Side-chain replacements in a nanobody against acylphosphatase

The target is acylphosphatase from Lactobacillaceae.

Target sequence: MQSINLKVTGTVQGVGFRFSTLQLARKFNLTGFVANESDGSVYIEAQGAEADLEQFATAIKHSPSPFARINQVTINQQPNQPFTNFDIR

Starting nanobody, numbered sequentially along the chain: QVQLQESGGGLVAAGGSLRLSCAASGNTSNIYEMGWYRQAPGKERELVASITTVGYPIYADSVKGRFTISRDNAKNTVYLAMASLKPEDTAVYYCAADELDLKKSVVRRGGKYPYWGQGTQVTVSS

This is the structural model for those sequences.
Amino acid sequence: MQSINLKVTGTVQGVGFRFSTLQLARKFNLTGFVANESDGSVYIEAQGAEADLEQFATAIKHSPSPFARINQVTINQQPNQPFTNFDIR
Amino acid sequence: QVQLQESGGGLVAAGGSLRLSCAASGNTSNIYEMGWYRQAPGKERELVASITTVGYPIYADSVKGRFTISRDNAKNTVYLAMASLKPEDTAVYYCAADELDLKKSVVRRGGKYPYWGQGTQVTVSS
Repeated sequence: MQSINLKVTGTVQGVGFRFSTLQLARKFNLTGFVANESDGSVYIEAQGAEADLEQFATAIKHSPSPFARINQVTINQQPNQPFTNFDIR
Repeated sequence: QVQLQESGGGLVAAGGSLRLSCAASGNTSNIYEMGWYRQAPGKERELVASITTVGYPIYADSVKGRFTISRDNAKNTVYLAMASLKPEDTAVYYCAADELDLKKSVVRRGGKYPYWGQGTQVTVSS
């Protein structure tokens, strides 16, 4: 069980990205959340099995939304959180 | 620190098949994704297919149903089976590989992979 955070830059707000991220997280049995940030990026916390997180991060890199343009995904490990589901915030 | 070696390119008639191989060597323990990009003259390099260590493939729409990517983790080798080849598939095909470290990493999309092969020419004659 690992917990990570991701900062996603590019054209990622207002293009269905958070909803697509929610769908990916559920597909990979992850808990956490996705949120728009004031600097135009999207911030994600995701928690689950290492293999599922790797697939999730790879799918984010290749863009889960046809209207989003991903420039960069910055990933950091974090302490496990008491997440029970995956939410849009 | 990682070297990628492509093989299998060549000249083939339209409707024909080729199989590309790309072997990774060196410090490969963190290589998570390997795949193929292609570049035709005067065009930007584009994704063809990629595959993760757990076997999840991603394909460009232009090759779905015709190309199949596979991976042999024991040999650190990725394969691209190309069928029903068309003249528009003519390009230099580049192997690419990316690392992923969930503790800390920066992952960039498109053309910004840290490791690339030298390329292999595929030419499809009409």

All structures and binding changes here are a computer model's predictions, not measurements.

The first design changes the nanobody's Val106 to Gln in CDR3, and is predicted to bind about as strongly as the starting sequence. Valine rests against target Gln72, whereas glutamine makes a backbone hydrogen bond with target Ile75. Nearby, the nanobody's Lys103 loses its backbone bond to target Gln77, so gains and losses may cancel. The starting sequence remains the incumbent, the best design so far.

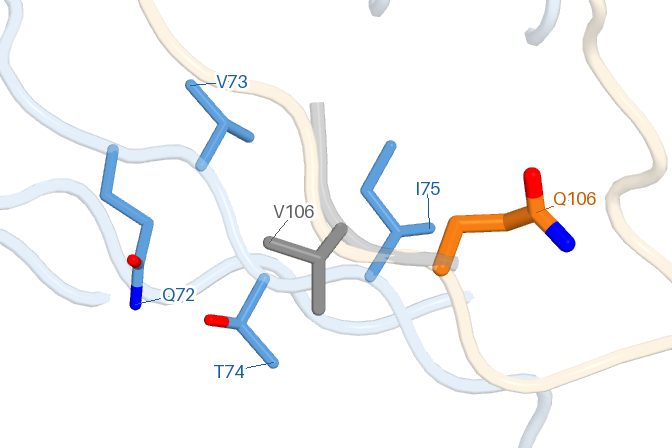
Val106 to Gln beside target Gln72, Val73, Thr74 and Ile75, with the old side chain gray, the new one orange and target residues blue. In every panel, a dashed line is a polar contact in that particular model; only those that persist from model to model count as bonds in the text.

With Ser105 to Glu in CDR3, the design is expected to show stronger binding than the incumbent. Serine offers a backbone hydrogen bond to target Ile75, a role that passes to the nanobody's Val106. The longer glutamate lies against target Thr74 and Asn76 and hydrogen-bonds to the latter, plausibly adding side-chain grip on this polar stretch of strand. Glu105 is kept.

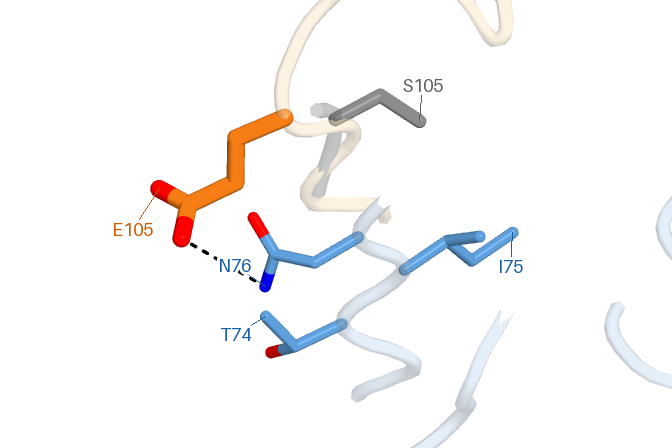
Ser105 to Glu with target Thr74, Ile75 and Asn76.

Introduced into the incumbent, Leu102 to Trp in CDR3 produces a large predicted loss in binding. Leucine nestles against target Leu53, Glu54 and Ile75. Tryptophan keeps Leu53 but shifts toward target Gln2, Ile4 and Glu50, hydrogen-bonding to Glu50, while the nanobody's Val106 stops packing on target Ile75. The bulky ring may unsettle the loop. Leucine stays.

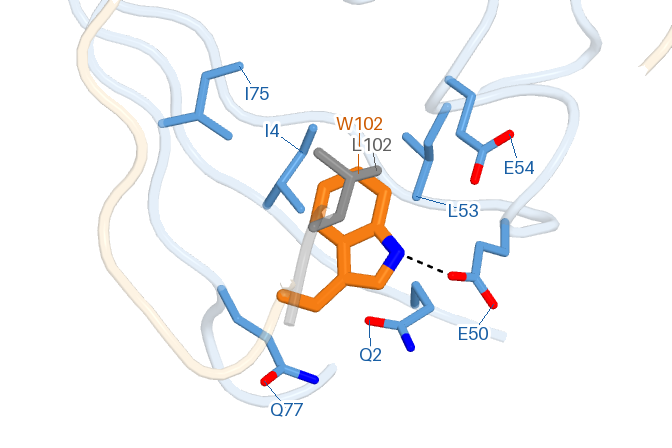
Leu102 to Trp among target Gln2, Ile4, Glu50, Leu53, Glu54, Ile75 and Gln77.

The computed outcome for Arg108 to Tyr in CDR3, compared with the incumbent, is a gain. Arginine puts a positive charge next to target Lys61. Tyrosine preserves both the packing on that lysine and the backbone bond to target Val73, and also leans on the valine. Relief of charge repulsion is a likely reason, and Tyr108 is carried forward.

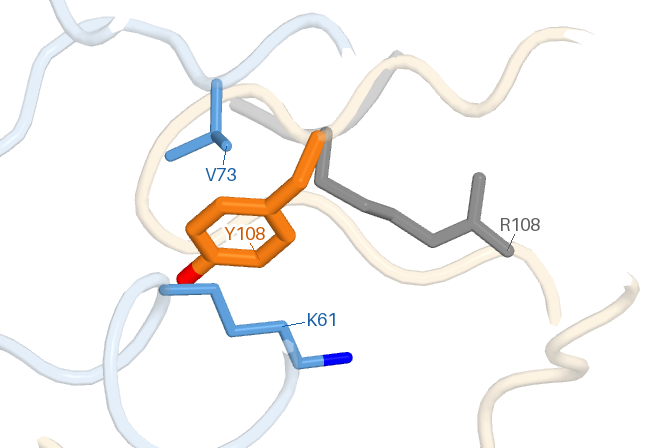
Arg108 to Tyr with target Lys61 and Val73.

The design combining Ser50 to Lys and Val54 to Ala in CDR2 with Gly110 to Leu in CDR3 is predicted to bind far less strongly. Lysine presses on target His62, which serine only grazes, and the nanobody's Glu33 and Leu47 lose their packing there. Alanine gives up target Gln55, while leucine retains the backbone bond to target Asn71 and adds packing. Crowding at the histidine is possible, but no replacement can be singled out. None is kept.

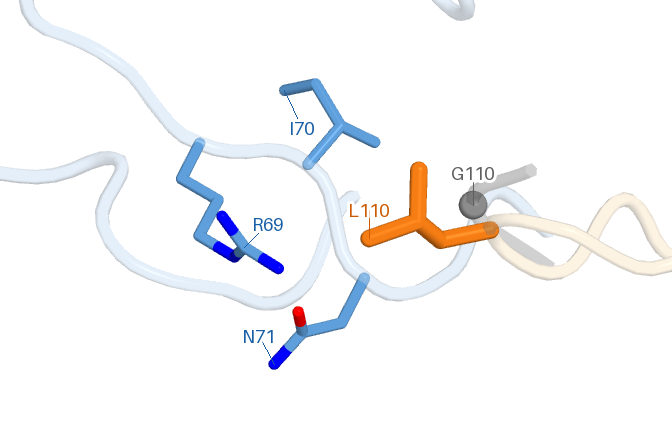
Gly110 to Leu near target Arg69, Ile70 and Asn71.

Tyr32 to Leu in CDR1 is expected to give weaker binding than the incumbent. Both side chains touch Glu54 on a target helix, but only tyrosine hydrogen-bonds to the backbone of target Gln55. In these surroundings, leucine apparently gains nothing to offset that bond, so tyrosine remains.

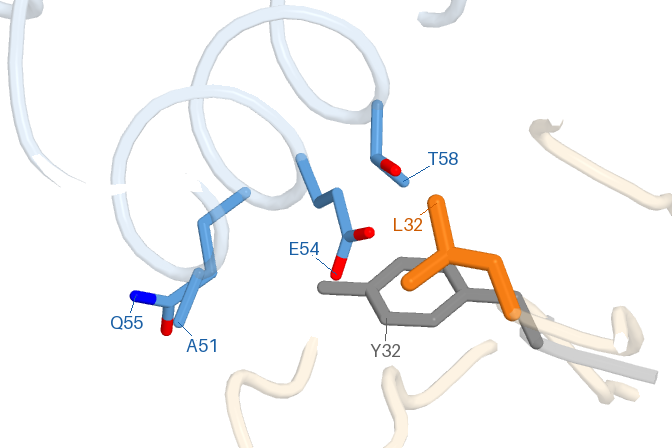
Tyr32 to Leu with target Ala51, Glu54, Gln55 and Thr58.

Introduced together, Tyr32 to Phe, Ile58 to Leu in CDR2 and Leu102 to Gln produce a large loss in modelled binding. In the incumbent, Tyr32 bonds to target Gln55, Ile58 covers target Thr58 and His62, and Leu102 meets target Gln2, Leu53 and Glu54. The model cannot place this design reliably, so its contacts and the cause of the loss are unknown. The incumbent stands.

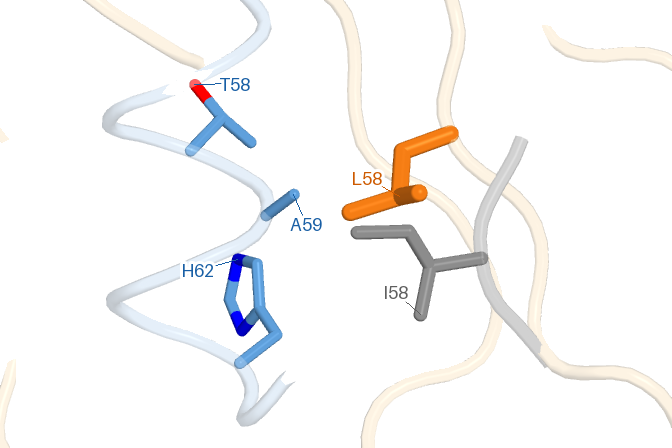
Ile58 to Leu near target Thr58, Ala59 and His62.

The predicted outcome for Thr53 to Arg in CDR2 is a wash. Neither side chain makes a lasting contact with the target, so the added charge seems to have no partner in this setting. Threonine stays.

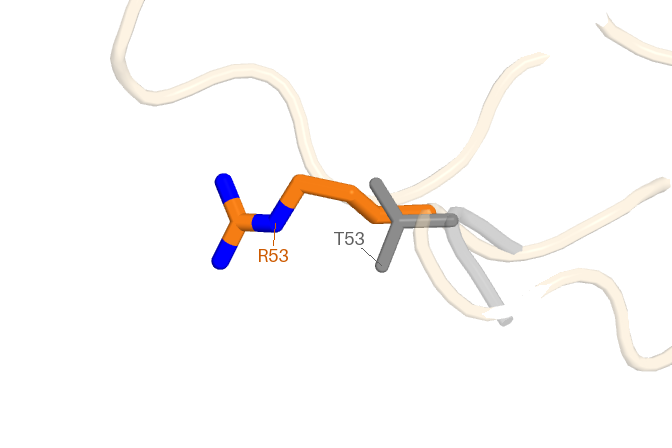
Thr53 to Arg, with no target residue close enough to be drawn.

The design carrying Thr52 to Asn in CDR2, Leu102 to Thr and Glu105 to Leu is computed to bind far less strongly. The original residues engage, respectively, target Thr58, the patch around target Leu53, and target Thr74 and Asn76. Leucine at 105 cannot make glutamate's side-chain hydrogen bond, and position 102 becomes smaller and more polar. With no trustworthy pose, these remain only possible causes. All three replacements are dropped.

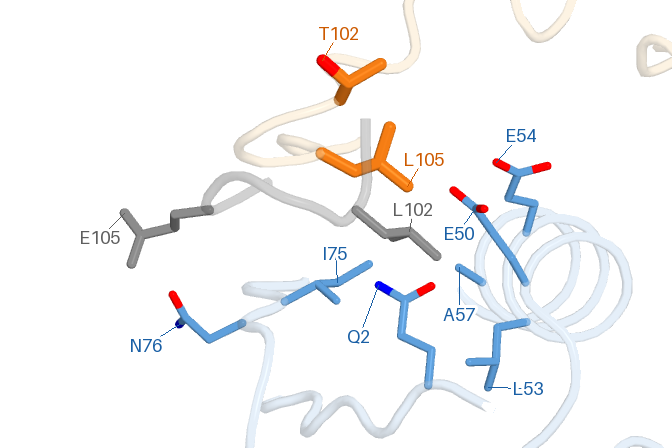
Leu102 to Thr and Glu105 to Leu, laid onto the earlier design's pose, with target Gln2, Glu50, Leu53, Glu54, Ala57, Ile75 and Asn76.

With Tyr32 to Met, plus Tyr56 to Asn and Ile58 to Phe in CDR2, the design is expected to show much weaker binding. Methionine keeps target Glu54 but lacks the bond to target Gln55. Tyr56 hydrogen-bonds to target Lys27 and spreads over Phe28 and Gln55, whereas asparagine merely brushes Gln55. Phenylalanine adds contact with target Ala59. Removing both tyrosines may outweigh that addition, though the effects cannot be separated. The incumbent is unchanged.

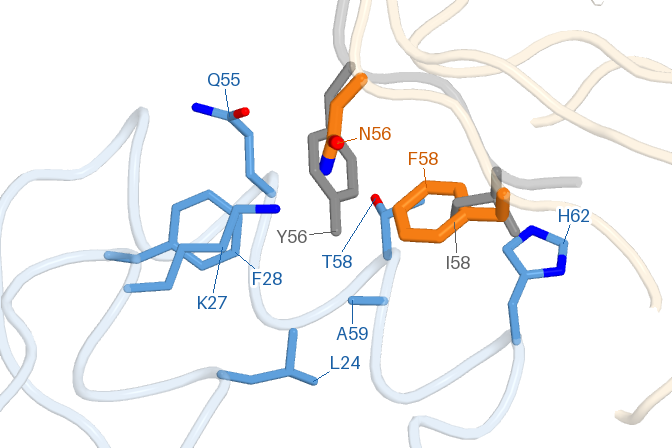
Tyr56 to Asn and Ile58 to Phe with target Leu24, Lys27, Phe28, Gln55, Thr58, Ala59 and His62.

Introduced into the incumbent, Leu100 to Phe in CDR3 produces a large drop in predicted binding. Leucine lies on target Glu54, but the ring meets target Ile75 instead, and the nanobody's Leu102 slides from target Leu53 and Glu54 toward Glu50. The ring may lack room among its present neighbours. Leucine is retained.

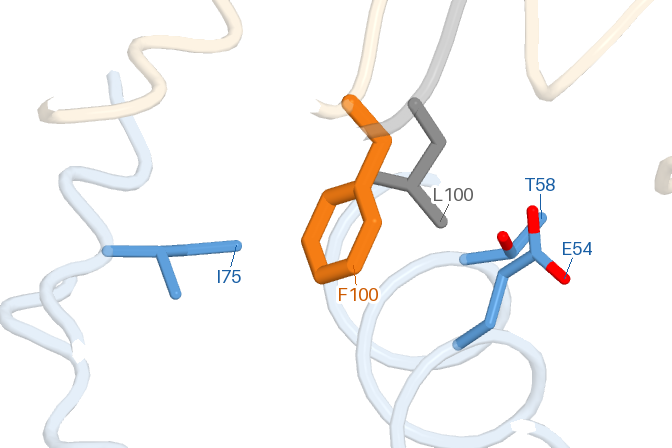
Leu100 to Phe with target Glu54, Thr58 and Ile75.

The modelled outcome for Ile31 to Leu in CDR1, together with Tyr32 to Leu and Leu100 to Phe, is a gain. Position 31 has no steady target contact before or after. Leu32 again forfeits the hydrogen bond, but Phe100 now stays on target Glu54. The nanobody's Leu102 moves to target Ile4, and its Tyr108 reaches target Ile75. Two replacements that each fare poorly alone thus belong to a better combination. Perhaps the smaller residue at 32 makes room for the ring at 100, although Leu31 could also contribute. All three enter the incumbent.

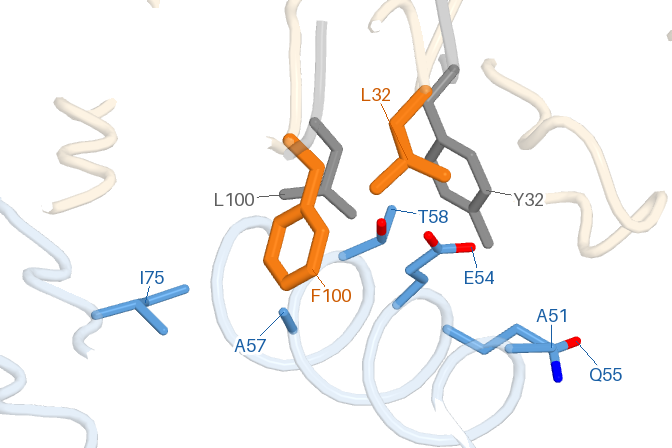
Tyr32 to Leu and Leu100 to Phe with target Ala51, Glu54, Gln55, Ala57, Thr58 and Ile75.

The design with Thr53 to Arg, Pro57 to Thr in CDR2 and Val106 to Ile is predicted to bind more strongly. Threonine at 53 now skims target Glu54, and arginine forms a salt bridge with it, a pairing absent earlier. Position 57 stays out of steady contact, and isoleucine keeps valine's backbone bond and packing with target Ile75. The salt bridge is an appealing explanation, but its share is not isolated. All three are kept.

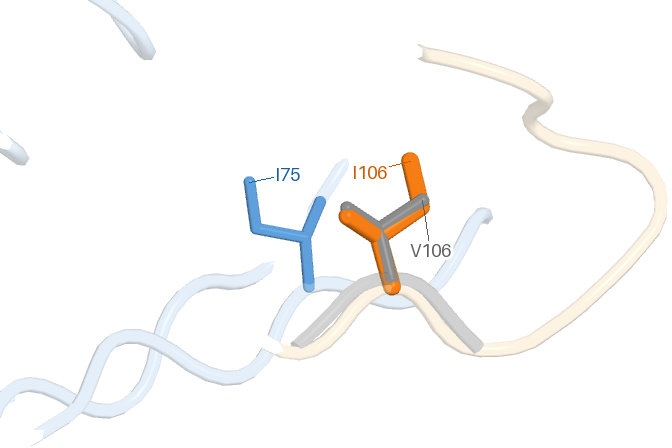
Val106 to Ile with target Ile75.

Val54 to Gly is expected to give stronger binding than the incumbent. Valine packs against target Gln55, which glycine hardly reaches, while the nanobody's Glu33 regains contact with target Thr58. These contacts do not readily explain the gain, though glycine's backbone freedom might help CDR2 settle. Gly54 is carried forward.

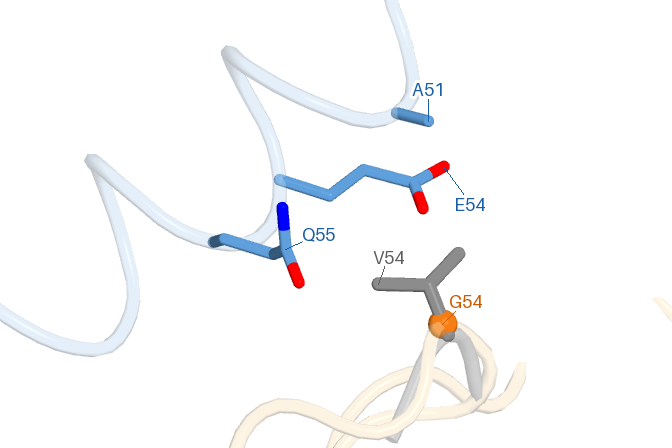
Val54 to Gly near target Ala51, Glu54 and Gln55.

Introduced into the incumbent, Lys104 to Val in CDR3 produces no net change in computed binding. Both residues only graze target Ile75, which suggests this side chain matters little to the interface. Lysine stays.

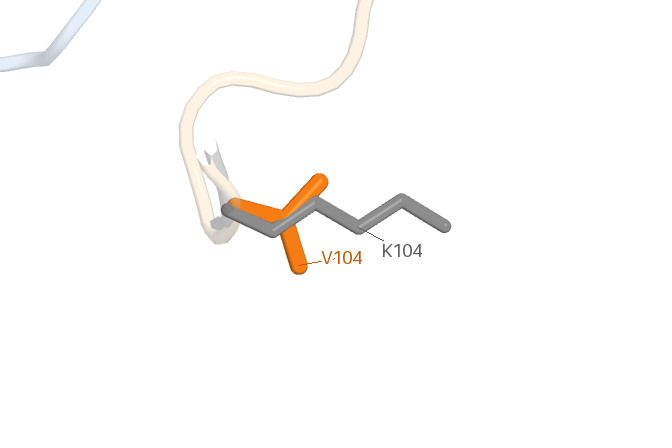
Lys104 to Val, with no target residue near enough to be drawn.

The predicted outcome for Ile58 to Ser, combined with Ile106 to Phe and Val107 to Leu in CDR3, is a large loss. Serine nearly lets go of target His62, and the nanobody's Leu47 loses it too. Phe106 and Leu107 preserve the contacts with target Ile75 and Gln72, but the nanobody's Leu102 leaves target Ile4 and Gln77 for Glu50. Uncovering the histidine or enlarging the loop's side chains could each be responsible. None is kept.

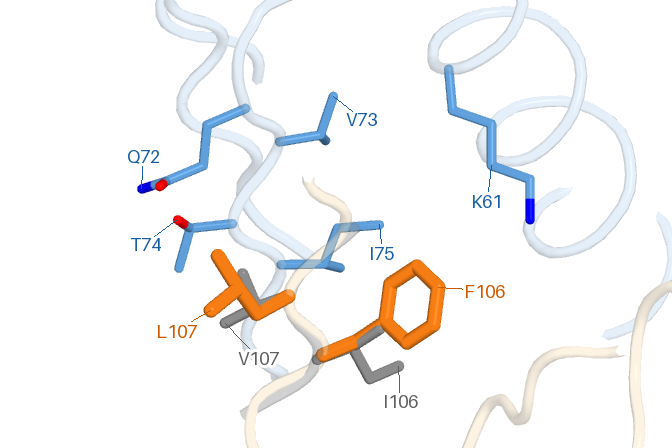
Ile106 to Phe and Val107 to Leu with target Lys61, Gln72, Val73, Thr74 and Ile75.

The best design overall is the incumbent that acquires Gly54. It also carries Leu31, Leu32, Arg53, Thr57, Phe100, Glu105, Ile106 and Tyr108, and is predicted to bind far more strongly than the start, with a confidently modelled interface.

Final sequence: QVQLQESGGGLVAAGGSLRLSCAASGNTSNLLEMGWYRQAPGKERELVASITRGGYTIYADSVKGRFTISRDNAKNTVYLAMASLKPEDTAVYYCAADEFDLKKEIVYRGGKYPYWGQGTQVTVSS

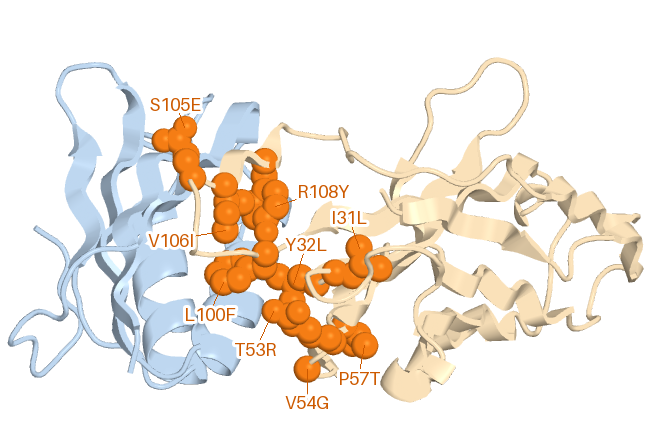
The whole final complex, with the target pale blue, the nanobody pale orange and side chains that differ from the start as orange spheres.

The predictions favor a binder that grips a target strand and the helix beside it. Along the strand, nanobody positions 106, 108 and 110 make backbone hydrogen bonds to target Ile75, Val73 and Asn71. The favored side chains here are glutamate at 105 for target Asn76, a branched aliphatic residue at 106, and uncharged tyrosine at 108. Leucine at 102 survives every challenge and ends against target Gln2, Ile4 and Gln77.

On the helix, the predictions favor complementary charges: the nanobody's Glu33 and Asp98 pair with target Lys61, and its Arg53 with target Glu54. Leu32 and Phe100 pack on that same glutamate and are best considered together, alongside Leu31. The nanobody's Leu47 and Ile58 cover target His62, its Tyr56 spans target Phe28, Gln55 and Ala59, and glycine suits position 54.

The predictions argue against a positive charge at 108 beside target Lys61, tryptophan at 102, and changing 32 or 100 alone as tried here. More tentatively, since the evidence comes from combined replacements, they disfavor polar residues at 102, small ones at 56 or 58, and disturbing the packing around target His62.